# Antibody variants against a MoaD/ThiS family protein

An arginine on a loop of the target, a MoaD/ThiS family protein, met both chains of the starting antibody Fv, pairing with an aspartate from each and resting against a light-chain tyrosine.

Target sequence: MKLVRMKPGHGDQLLAEGDPEVAEEEQALIDAFRRQLDRGMWAAVPTLDAGRHEAVLVRDFAEVPRDAERVIFFPPAAGG

Starting design: VH: QVQLQESGPGLVKPSETLSLTCTVSGFSVSDSILHWVRQAPGKGLEWLGVIIYHGLTHYNTPFTSRLTISVDTSKNQFSLKLSSVTAADTAVYYCARNSWDGLSHWGQGTLVTVSS VL: EIVLTQSPDFQSVTPKEKVTITCRASQSVRDYLHWYQQKPDQSPKLLIKHASTLLSGIPSRFSGSGSGTDFTLTINSLEAEDAATYYCQQDSRTPFTFGQGTKLEIK

Folding the sequences together gives this model.
Amino acid sequence: MKLVRMKPGHGDQLLAEGDPEVAEEEQALIDAFRRQLDRGMWAAVPTLDAGRHEAVLVRDFAEVPRDAERVIFFPPAAGG
Amino acid sequence: QVQLQESGPGLVKPSETLSLTCTVSGFSVSDSILHWVRQAPGKGLEWLGVIIYHGLTHYNTPFTSRLTISVDTSKNQFSLKLSSVTAADTAVYYCARNSWDGLSHWGQGTLVTVSS
Amino acid sequence: EIVLTQSPDFQSVTPKEKVTITCRASQSVRDYLHWYQQKPDQSPKLLIKHASTLLSGIPSRFSGSGSGTDFTLTINSLEAEDAATYYCQQDSRTPFTFGQGTKLEIK
């Protein structure tokens, strides 16, 4: 699972990567997830059915499917 | 100054596609979290869906098969298409923007009537 | 889906009185709850974000409280211009939802 930050005019930034089935790696993913929400970021998990480019918005790591490949963090407003 | 304004036909025939455009100013559609919300006459607010950075969307469950939200970055606009409309789709349609949390900026709304 | 239930649906009130509106969520939304005011023939206006944070330019007679499942909007001294419909809304998880609304009228 990769936690990625996106922002306008910048390339994607890898924030964390790990296997949520491995306890220490899961804790690192949880901590990285929390740090982004504490900064005011929104989090989206893209769906595998990408024909409509859909995602689920989440507010807690527990809401992220354990088989998710990416969690995307983005600011709620430009320049913020 | 942040502004949003809805535009489109006020009358749509049953079974056709309702198509609306939101023109924005004071911010970029590519950098924003953008929503469509509707309100049937005399009724409450109904959230339709959201489009986020890079065109990722989430649609409210009753609309997943009929609703498309998209952006046109060159025109600084985002749009709604709702297919196969019935009289139940008659409503005032709002576009809205998040600034942090909550829908901080709203368009004026546009009434769409579905009638034969 | 998270259902938001407001109470009351309708209230007729006298100016200068204290008004309390409640919003109950079917499951925890933590503090991802927002309050809107909608006057007749107008767009909704965000009053309070994150349960209790008053937006700039909103009169201080408005306040919000609560977390988890039980939330309250209070108008401490009602003014005639506060006659409107009030909605709570959650963005804790998709689909986002609104309460059914509370209409306040002046006696």
């Amino acid at each position: 699972m990769k936690l990625v930050r996106m922002k306008p005019g910048h390339g994607d930034q890898l924030l964390a990567e790990g296997d949520p089935e491995v306890a220490e790696e899961e804790q690192a993913l949880i901590d990285a997830f929390r740090r982004q929400l504490d900064r005011g970021m929104w989090a989206a998990v893209p769906t595998l059915d990408a024909g409509r480019h859909e995602a689920v918005l989440v507010r807690d790591f527990a809401e992220v499917p354990r088989d998710a490949e990416r969690v995307i963090f983005f600011p709620p407003a430009a320049g913020g | 100054q942040v502004q949003l304004q809805e535009s489109g036909p006020g009358l749509v025939k049953p079974s056709e596609t309702l198509s609306l455009t939101c023109t924005v100013s004071g911010f970029s559609v590519s950098d924003s979290i953008l929503h469509w919300v509707r309100q049937a006459p005399g009724k409450g607010l109904e959230w339709l869906g959201v489009i986020i950075y890079h065109g990722l969307t989430h649609y409210n469950t009753p609309f997943t098969s009929r609703l498309t939200i998209s952006v046109d970055t060159s025109k600084n606009q985002f749009s709604l298409k709702l297919s196969s409309v019935t009289a139940a789709d008659t409503a005032v349609y709002y576009c809205a923007r998040n600034s942090w949390d909550g829908l901080s900026h709203w368009g004026q709304g546009t009434l769409v009537t579905v009638s034969s | 889906e998270i259902v938001l239930t407001q109470s009351p649906d309708f209230q007729s009130v006298t100016p200068k009185e204290k008004v309390t509106i409640t919003c109950r969520a079917s499951q925890s939304v933590r503090d991802y709850l927002h309050w809107y005011q909608q006057k007749p023939d107008q767009s909704p206006k965000l009053l309070i974000k994150h349960a209790s944070t008053l937006l700039s330019g909103i009169p201080s007679r408005f306040s919000g409280s609560g977390s988890g499942t039980d939330f309250t909007l209070t108008i401490n001294s009602l003014e005639a211009e506060d006659a409107a419909t009030y909605y709570c809304q959650q963005d804790s998880r998709t689909p986002f939802t609104f309460g059914q609304g509370t209409k306040l009228e002046i006696k």

Nothing here was measured experimentally: structures and binding effects alike were computational predictions. H: and L: mark the antibody's heavy and light chains, while unprefixed residues, such as that arginine, Arg59, belong to the target. Numbering is sequential along each chain.

## Candidate 1

H:I52V, H:Y59F and L:D91I came out far behind the starting design in the prediction. Originally, H:Ile52 touched Phe74, H:Tyr59 lay against Arg52 and Glu54, and L:Asp91 formed a salt bridge with Arg59. Isoleucine cannot supply that charge, but no reliable binding geometry emerged to support this explanation. The start remained the working design.

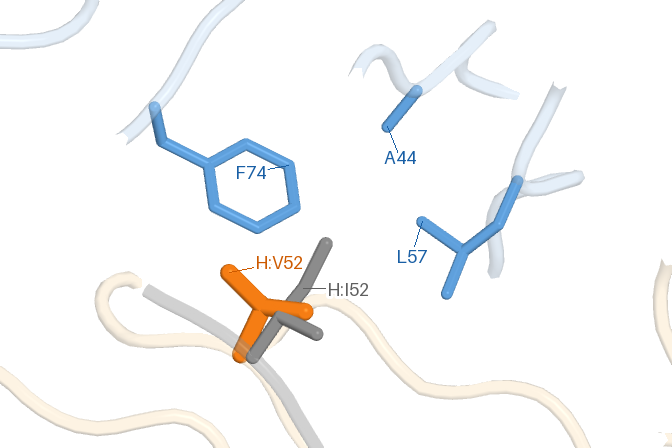
H:I52V is shown near Leu57 and Phe74, with the old side chain gray, the new one orange and target residues blue. These views use one predicted model apiece and draw its polar contacts as dashes; only those that persist from model to model count as bonds in the text.

## Candidate 2

H:S32G with L:S92Y was predicted to be beneficial. In CDR-L3, L:Ser92 had only grazed Arg59, whereas tyrosine spread across Arg59, Asp60 and Glu63 and made a backbone hydrogen bond with Arg59. Nearby, L:Thr94 gained a backbone bond with Leu57. H:32 stayed marginal, so the broad aromatic ring seemed the likelier contributor. Both changes entered the working design.

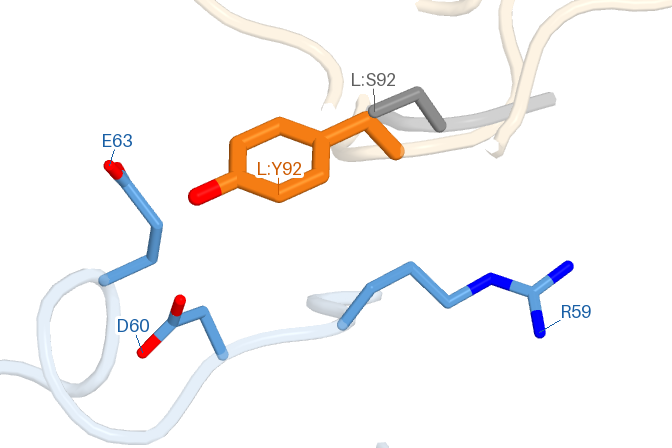
L:S92Y is shown beside Arg59, Asp60 and Glu63.

## Candidate 3

The prediction for H:I52N, H:T57W and H:N98Y was strongly deleterious. H:Ile52 had contacted Leu57 and Phe74, H:Thr57 had paired backbones with His53 and Ala55, and H:Asn98 had touched Trp42. The candidate could not be placed confidently, leaving crowding and lost hydrophobic contact as conjectures.

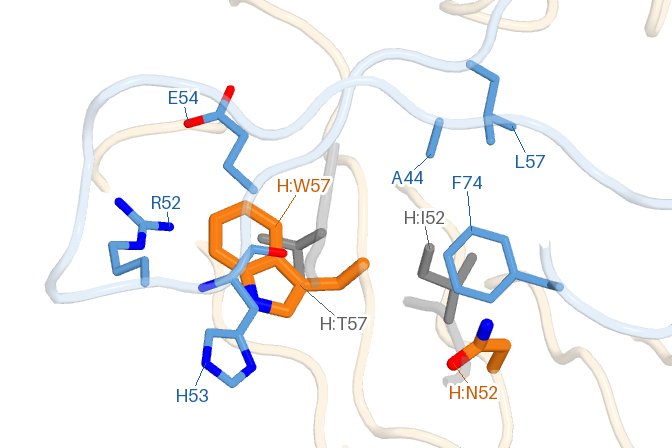
H:T57W and H:I52N are shown with His53, Leu57 and Phe74.

## Candidate 4

Together, H:L56Q, L:D91E and L:R93S fell far behind in the prediction. H:Gln56 kept leucine's contact with Ala55 but lost His53, and L:Ser93 gave up arginine's salt bridge to Glu63 and contact with Val58. L:Glu91 still paired with Arg59, making the other losses the more visible suspects.

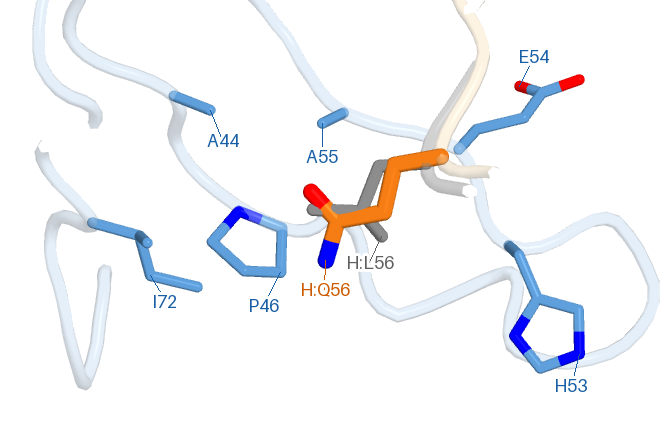
H:L56Q is shown near His53 and Ala55.

## Candidate 5

H:G55D, H:H58D and L:Y92E were predicted to be highly deleterious. H:Gly55 had skirted His53, H:His58 had bonded to the Ala55 backbone, and L:Tyr92 had covered Arg59, Asp60 and Glu63. Glutamate might have repelled those two acids, although no dependable complex was obtained.

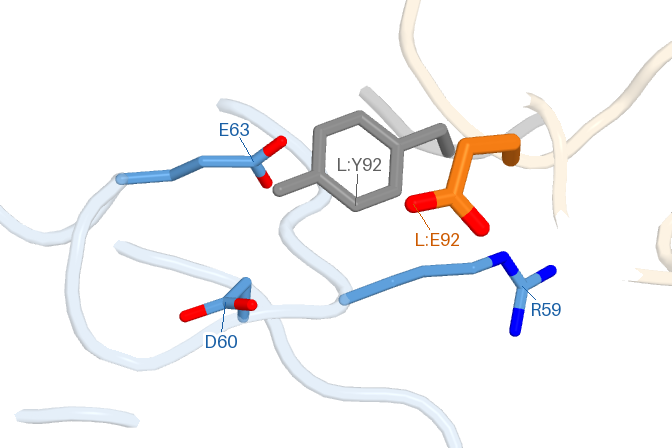
L:Y92E is shown with Arg59, Asp60 and Glu63.

## Candidate 6

H:H54R, H:S99T and H:L103I came out ahead in the prediction and joined the working design. In CDR-H2, H:Arg54 replaced histidine's Met6 contact with a salt bridge to Asp12. H:Tyr53 also reached Asp12 and Ile72, and H:Trp100 reached Pro75, though H:Asp101 lost its bridge to Arg59. Charge pairing plausibly helped. The other two positions made little or no contact but could have acted indirectly.

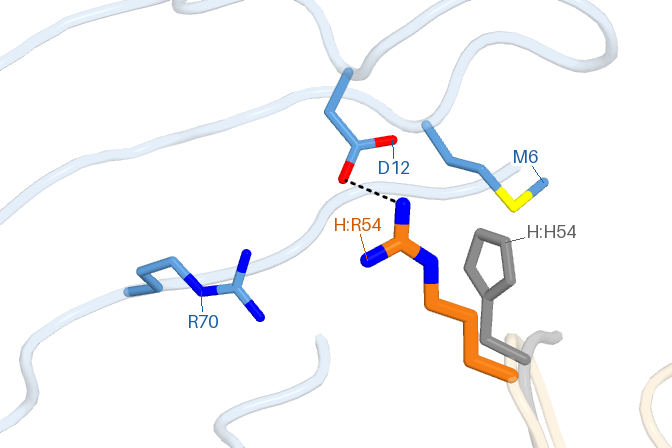
H:H54R is shown near Met6, Asp12 and Arg70.

## Candidate 7

Combining H:R54L, H:G55F and L:R93P was predicted to be deleterious. The arginines' salt bridges to Asp12 and Glu63 disappeared, and neither replacement held a steady contact. H:Phe55 reached Met6 and Phe74, but this added hydrophobic contact apparently did not compensate.

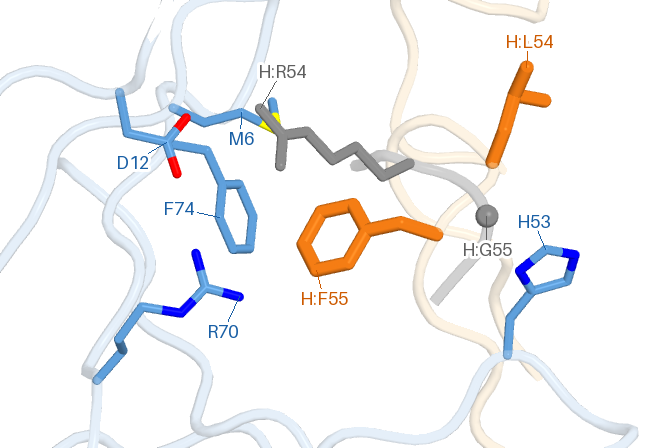
H:G55F and H:R54L are shown with Met6, Asp12 and Phe74.

## Candidate 8

With L:T94L and L:F96L, the candidate landed far behind in the prediction. L:Phe96 had rested on Trp42 and Leu57, whereas leucine held neither. L:Leu94 still touched Leu57 but lacked threonine's hydrogen bonds. This hydrophobic strand surface probably needed the reach of an aromatic ring, though the two effects were not separated.

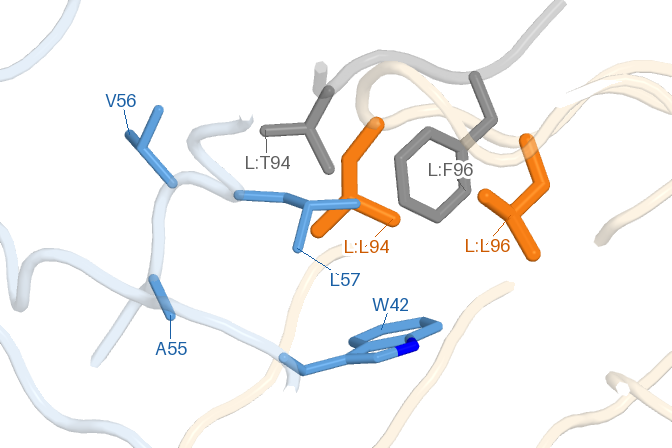
L:T94L and L:F96L are shown beside Trp42 and Leu57.

## Candidate 9

H:I52V plus L:T94V was predicted to be neutral, and the working design stayed unchanged. H:Val52 kept Phe74 but lost Leu57, while L:Val94 touched Leu57 without hydrogen bonding. Valine resembles threonine in size and branching, suggesting that shape mattered more than those bonds. H:I52V also now looked an unlikely sole cause of candidate 1's decline.

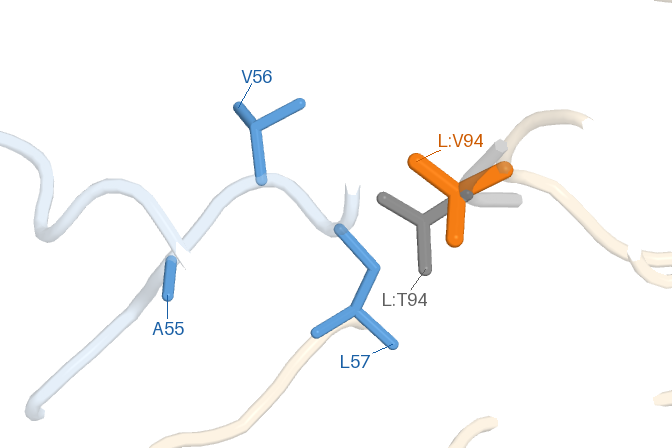
L:T94V is shown along Ala55, Val56 and Leu57.

## Candidate 10

H:Y53E and L:R30K came out about level in the prediction and were not retained. H:Glu53 kept Met6 but lost tyrosine's contacts with Asp12 and Ile72, which thus appeared dispensable. L:Lys30 lost the bond to the Arg59 backbone, but its positive charge preserved the Asp60 salt bridge.

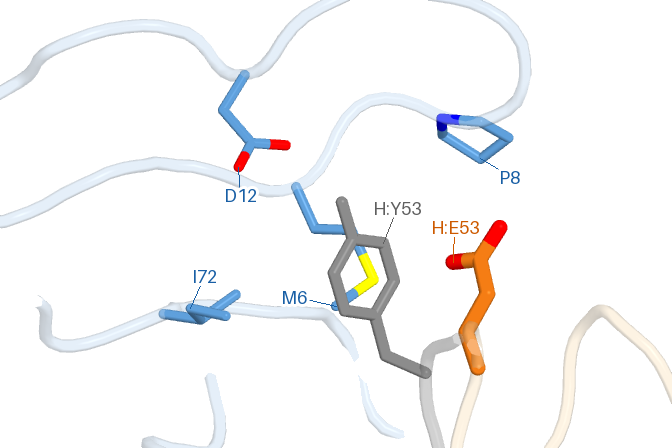
H:Y53E is shown near Met6, Asp12 and Ile72.

## Candidate 11

The pair H:I33L and H:Y59Q trailed the working design in the prediction. H:Leu33 stayed on Trp42 and Phe74 but traded Pro76 for Leu57. H:Gln59 scarcely reached Arg52 and Glu54, against which tyrosine had lain. Either altered branching or loss of the flat ring could have loosened the fit.

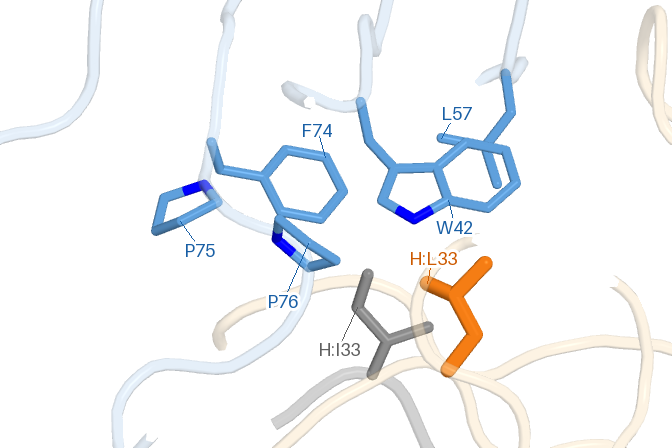
H:I33L is shown among Trp42, Leu57, Phe74 and Pro76.

## Candidate 12

H:G32S and H:Y53P were predicted to be beneficial, and both passed into the working design. H:Pro53 kept Met6 and exchanged Asp12 and Ile72 for Phe74, while H:Arg54 gained contact with Met6. Proline's compact, rigid ring may have settled CDR-H2 against this nonpolar patch. Neither glycine nor the restored serine at H:32 made steady contact.

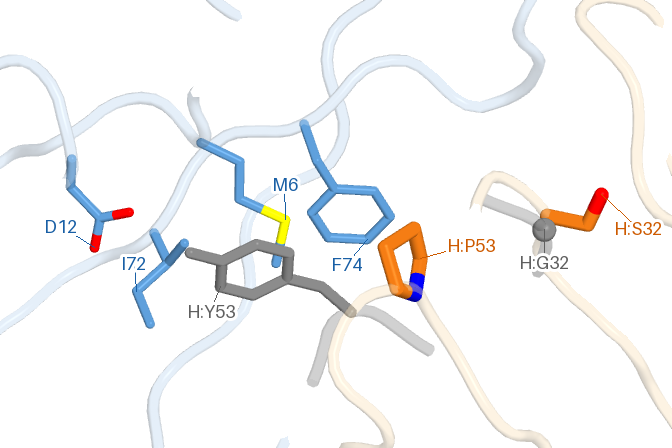
H:Y53P and H:G32S are shown with Met6, Asp12, Ile72 and Phe74.

## Candidate 13

The prediction put H:Y59H, H:W100Y and L:T94S behind. H:His59 replaced packing on Arg52 and Glu54 with a hydrogen bond to Arg52. H:Tyr100 lost tryptophan's Pro75 contact and lay along Ala77 and Ala78, and L:Ser94 let go of Leu57. The smaller side chains seemed to surrender more useful packing than they gained.

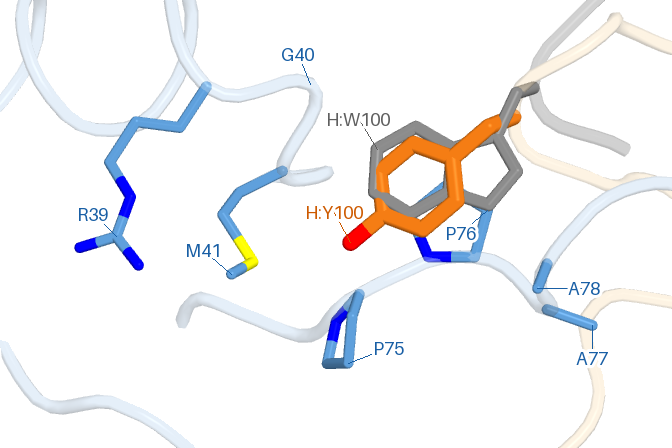
H:W100Y is shown near Gly40, Pro75, Pro76 and Ala77.

## Candidate 14

H:L56I with L:R93Q was deleterious in the prediction. H:Ile56 retained Ala55 but lost His53, and uncharged L:Gln93 could not sustain the Glu63 salt bridge. Both losses echoed candidate 4, again without showing which mattered more.

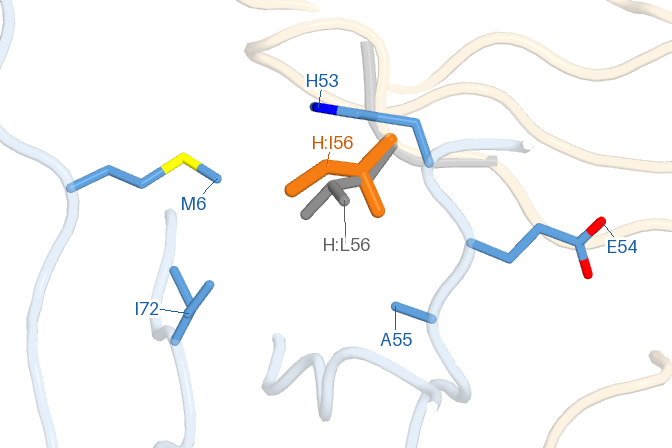
H:L56I is shown beside His53 and Ala55.

## Candidate 15

L:R30Y and L:F96W came out behind in the prediction. L:Tyr30 offered Asp60 a hydrogen bond in place of a salt bridge. L:Trp96 kept Trp42 and Leu57, but some heavy-chain contacts with Pro75, Pro76 and Ala77 disappeared. The missing charge, or a shift caused by the larger ring, might have been responsible.

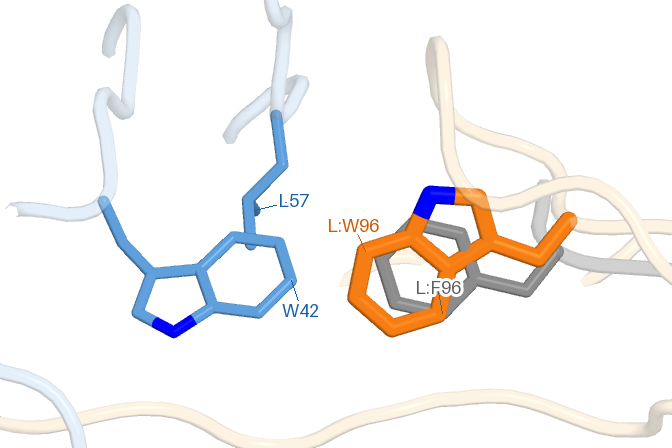
L:F96W is shown with Trp42 and Leu57.

## Candidate 16

H:D31Y together with L:T94L was predicted to be deleterious. H:Tyr31 touched Pro8 instead of Ala78. L:Leu94 contacted Val56 and Leu57 but lost its hydrogen bonds, and L:Tyr92 lost its backbone bond with Arg59. Because candidate 9 tolerated those same bond losses, leucine's bulk or the heavy-chain change seemed a likelier cause.

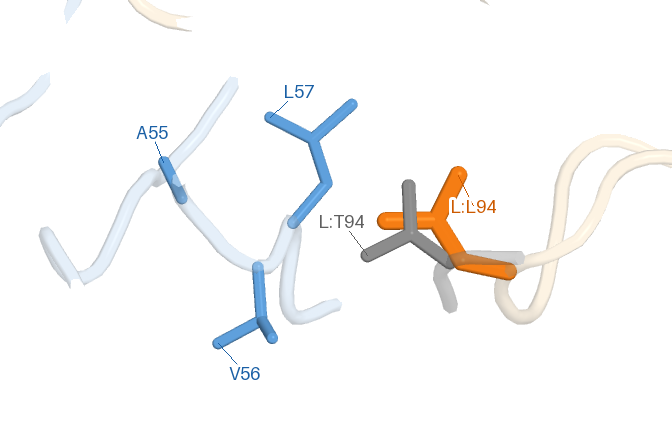
L:T94L is shown along Ala55, Val56 and Leu57.

## The resulting design

Candidate 12 was the best overall, far ahead of the start in the prediction and with a confidently modelled interface. It carried H:Y53P, H:H54R, H:S99T, H:L103I and L:S92Y.

Final design: VH: QVQLQESGPGLVKPSETLSLTCTVSGFSVSDSILHWVRQAPGKGLEWLGVIIPRGLTHYNTPFTSRLTISVDTSKNQFSLKLSSVTAADTAVYYCARNTWDGISHWGQGTLVTVSS VL: EIVLTQSPDFQSVTPKEKVTITCRASQSVRDYLHWYQQKPDQSPKLLIKHASTLLSGIPSRFSGSGSGTDFTLTINSLEAEDAATYYCQQDYRTPFTFGQGTKLEIK

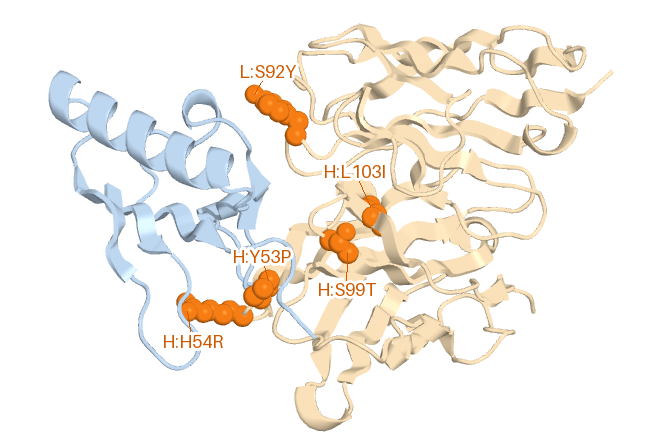
The whole complex is shown with the target pale blue, the binder pale orange and side chains differing from the start as orange spheres.

## What the predictions favored

Changes always came in groups, so individual preferences remained inferences. On the hydrophobic surface of Trp42, Leu57 and Phe74, the predictions favored branched aliphatic residues at H:33 and H:52 and phenylalanine at L:96. Compact H:Pro53 extended this packing to Met6. H:Leu56 covered His53 and Ala55 beside the backbone pairing of H:Thr57, while a small branched residue, threonine or valine, suited L:94.

Broad rings were favored at H:Tyr59 against Arg52 and Glu54, at H:Trp100 against Pro75 and Pro76, and at L:Tyr92 against Arg59 and Glu63. Complementary charges completed the site: L:Asp91 for Arg59, H:Arg54 for Asp12, L:Arg93 for Glu63, and arginine or lysine at L:30 for Asp60.

The predictions disfavored combinations that removed these charges, shrank these rings, resized L:96, put leucine or serine at L:94, or placed an acid at L:92 beside Asp60 and Glu63.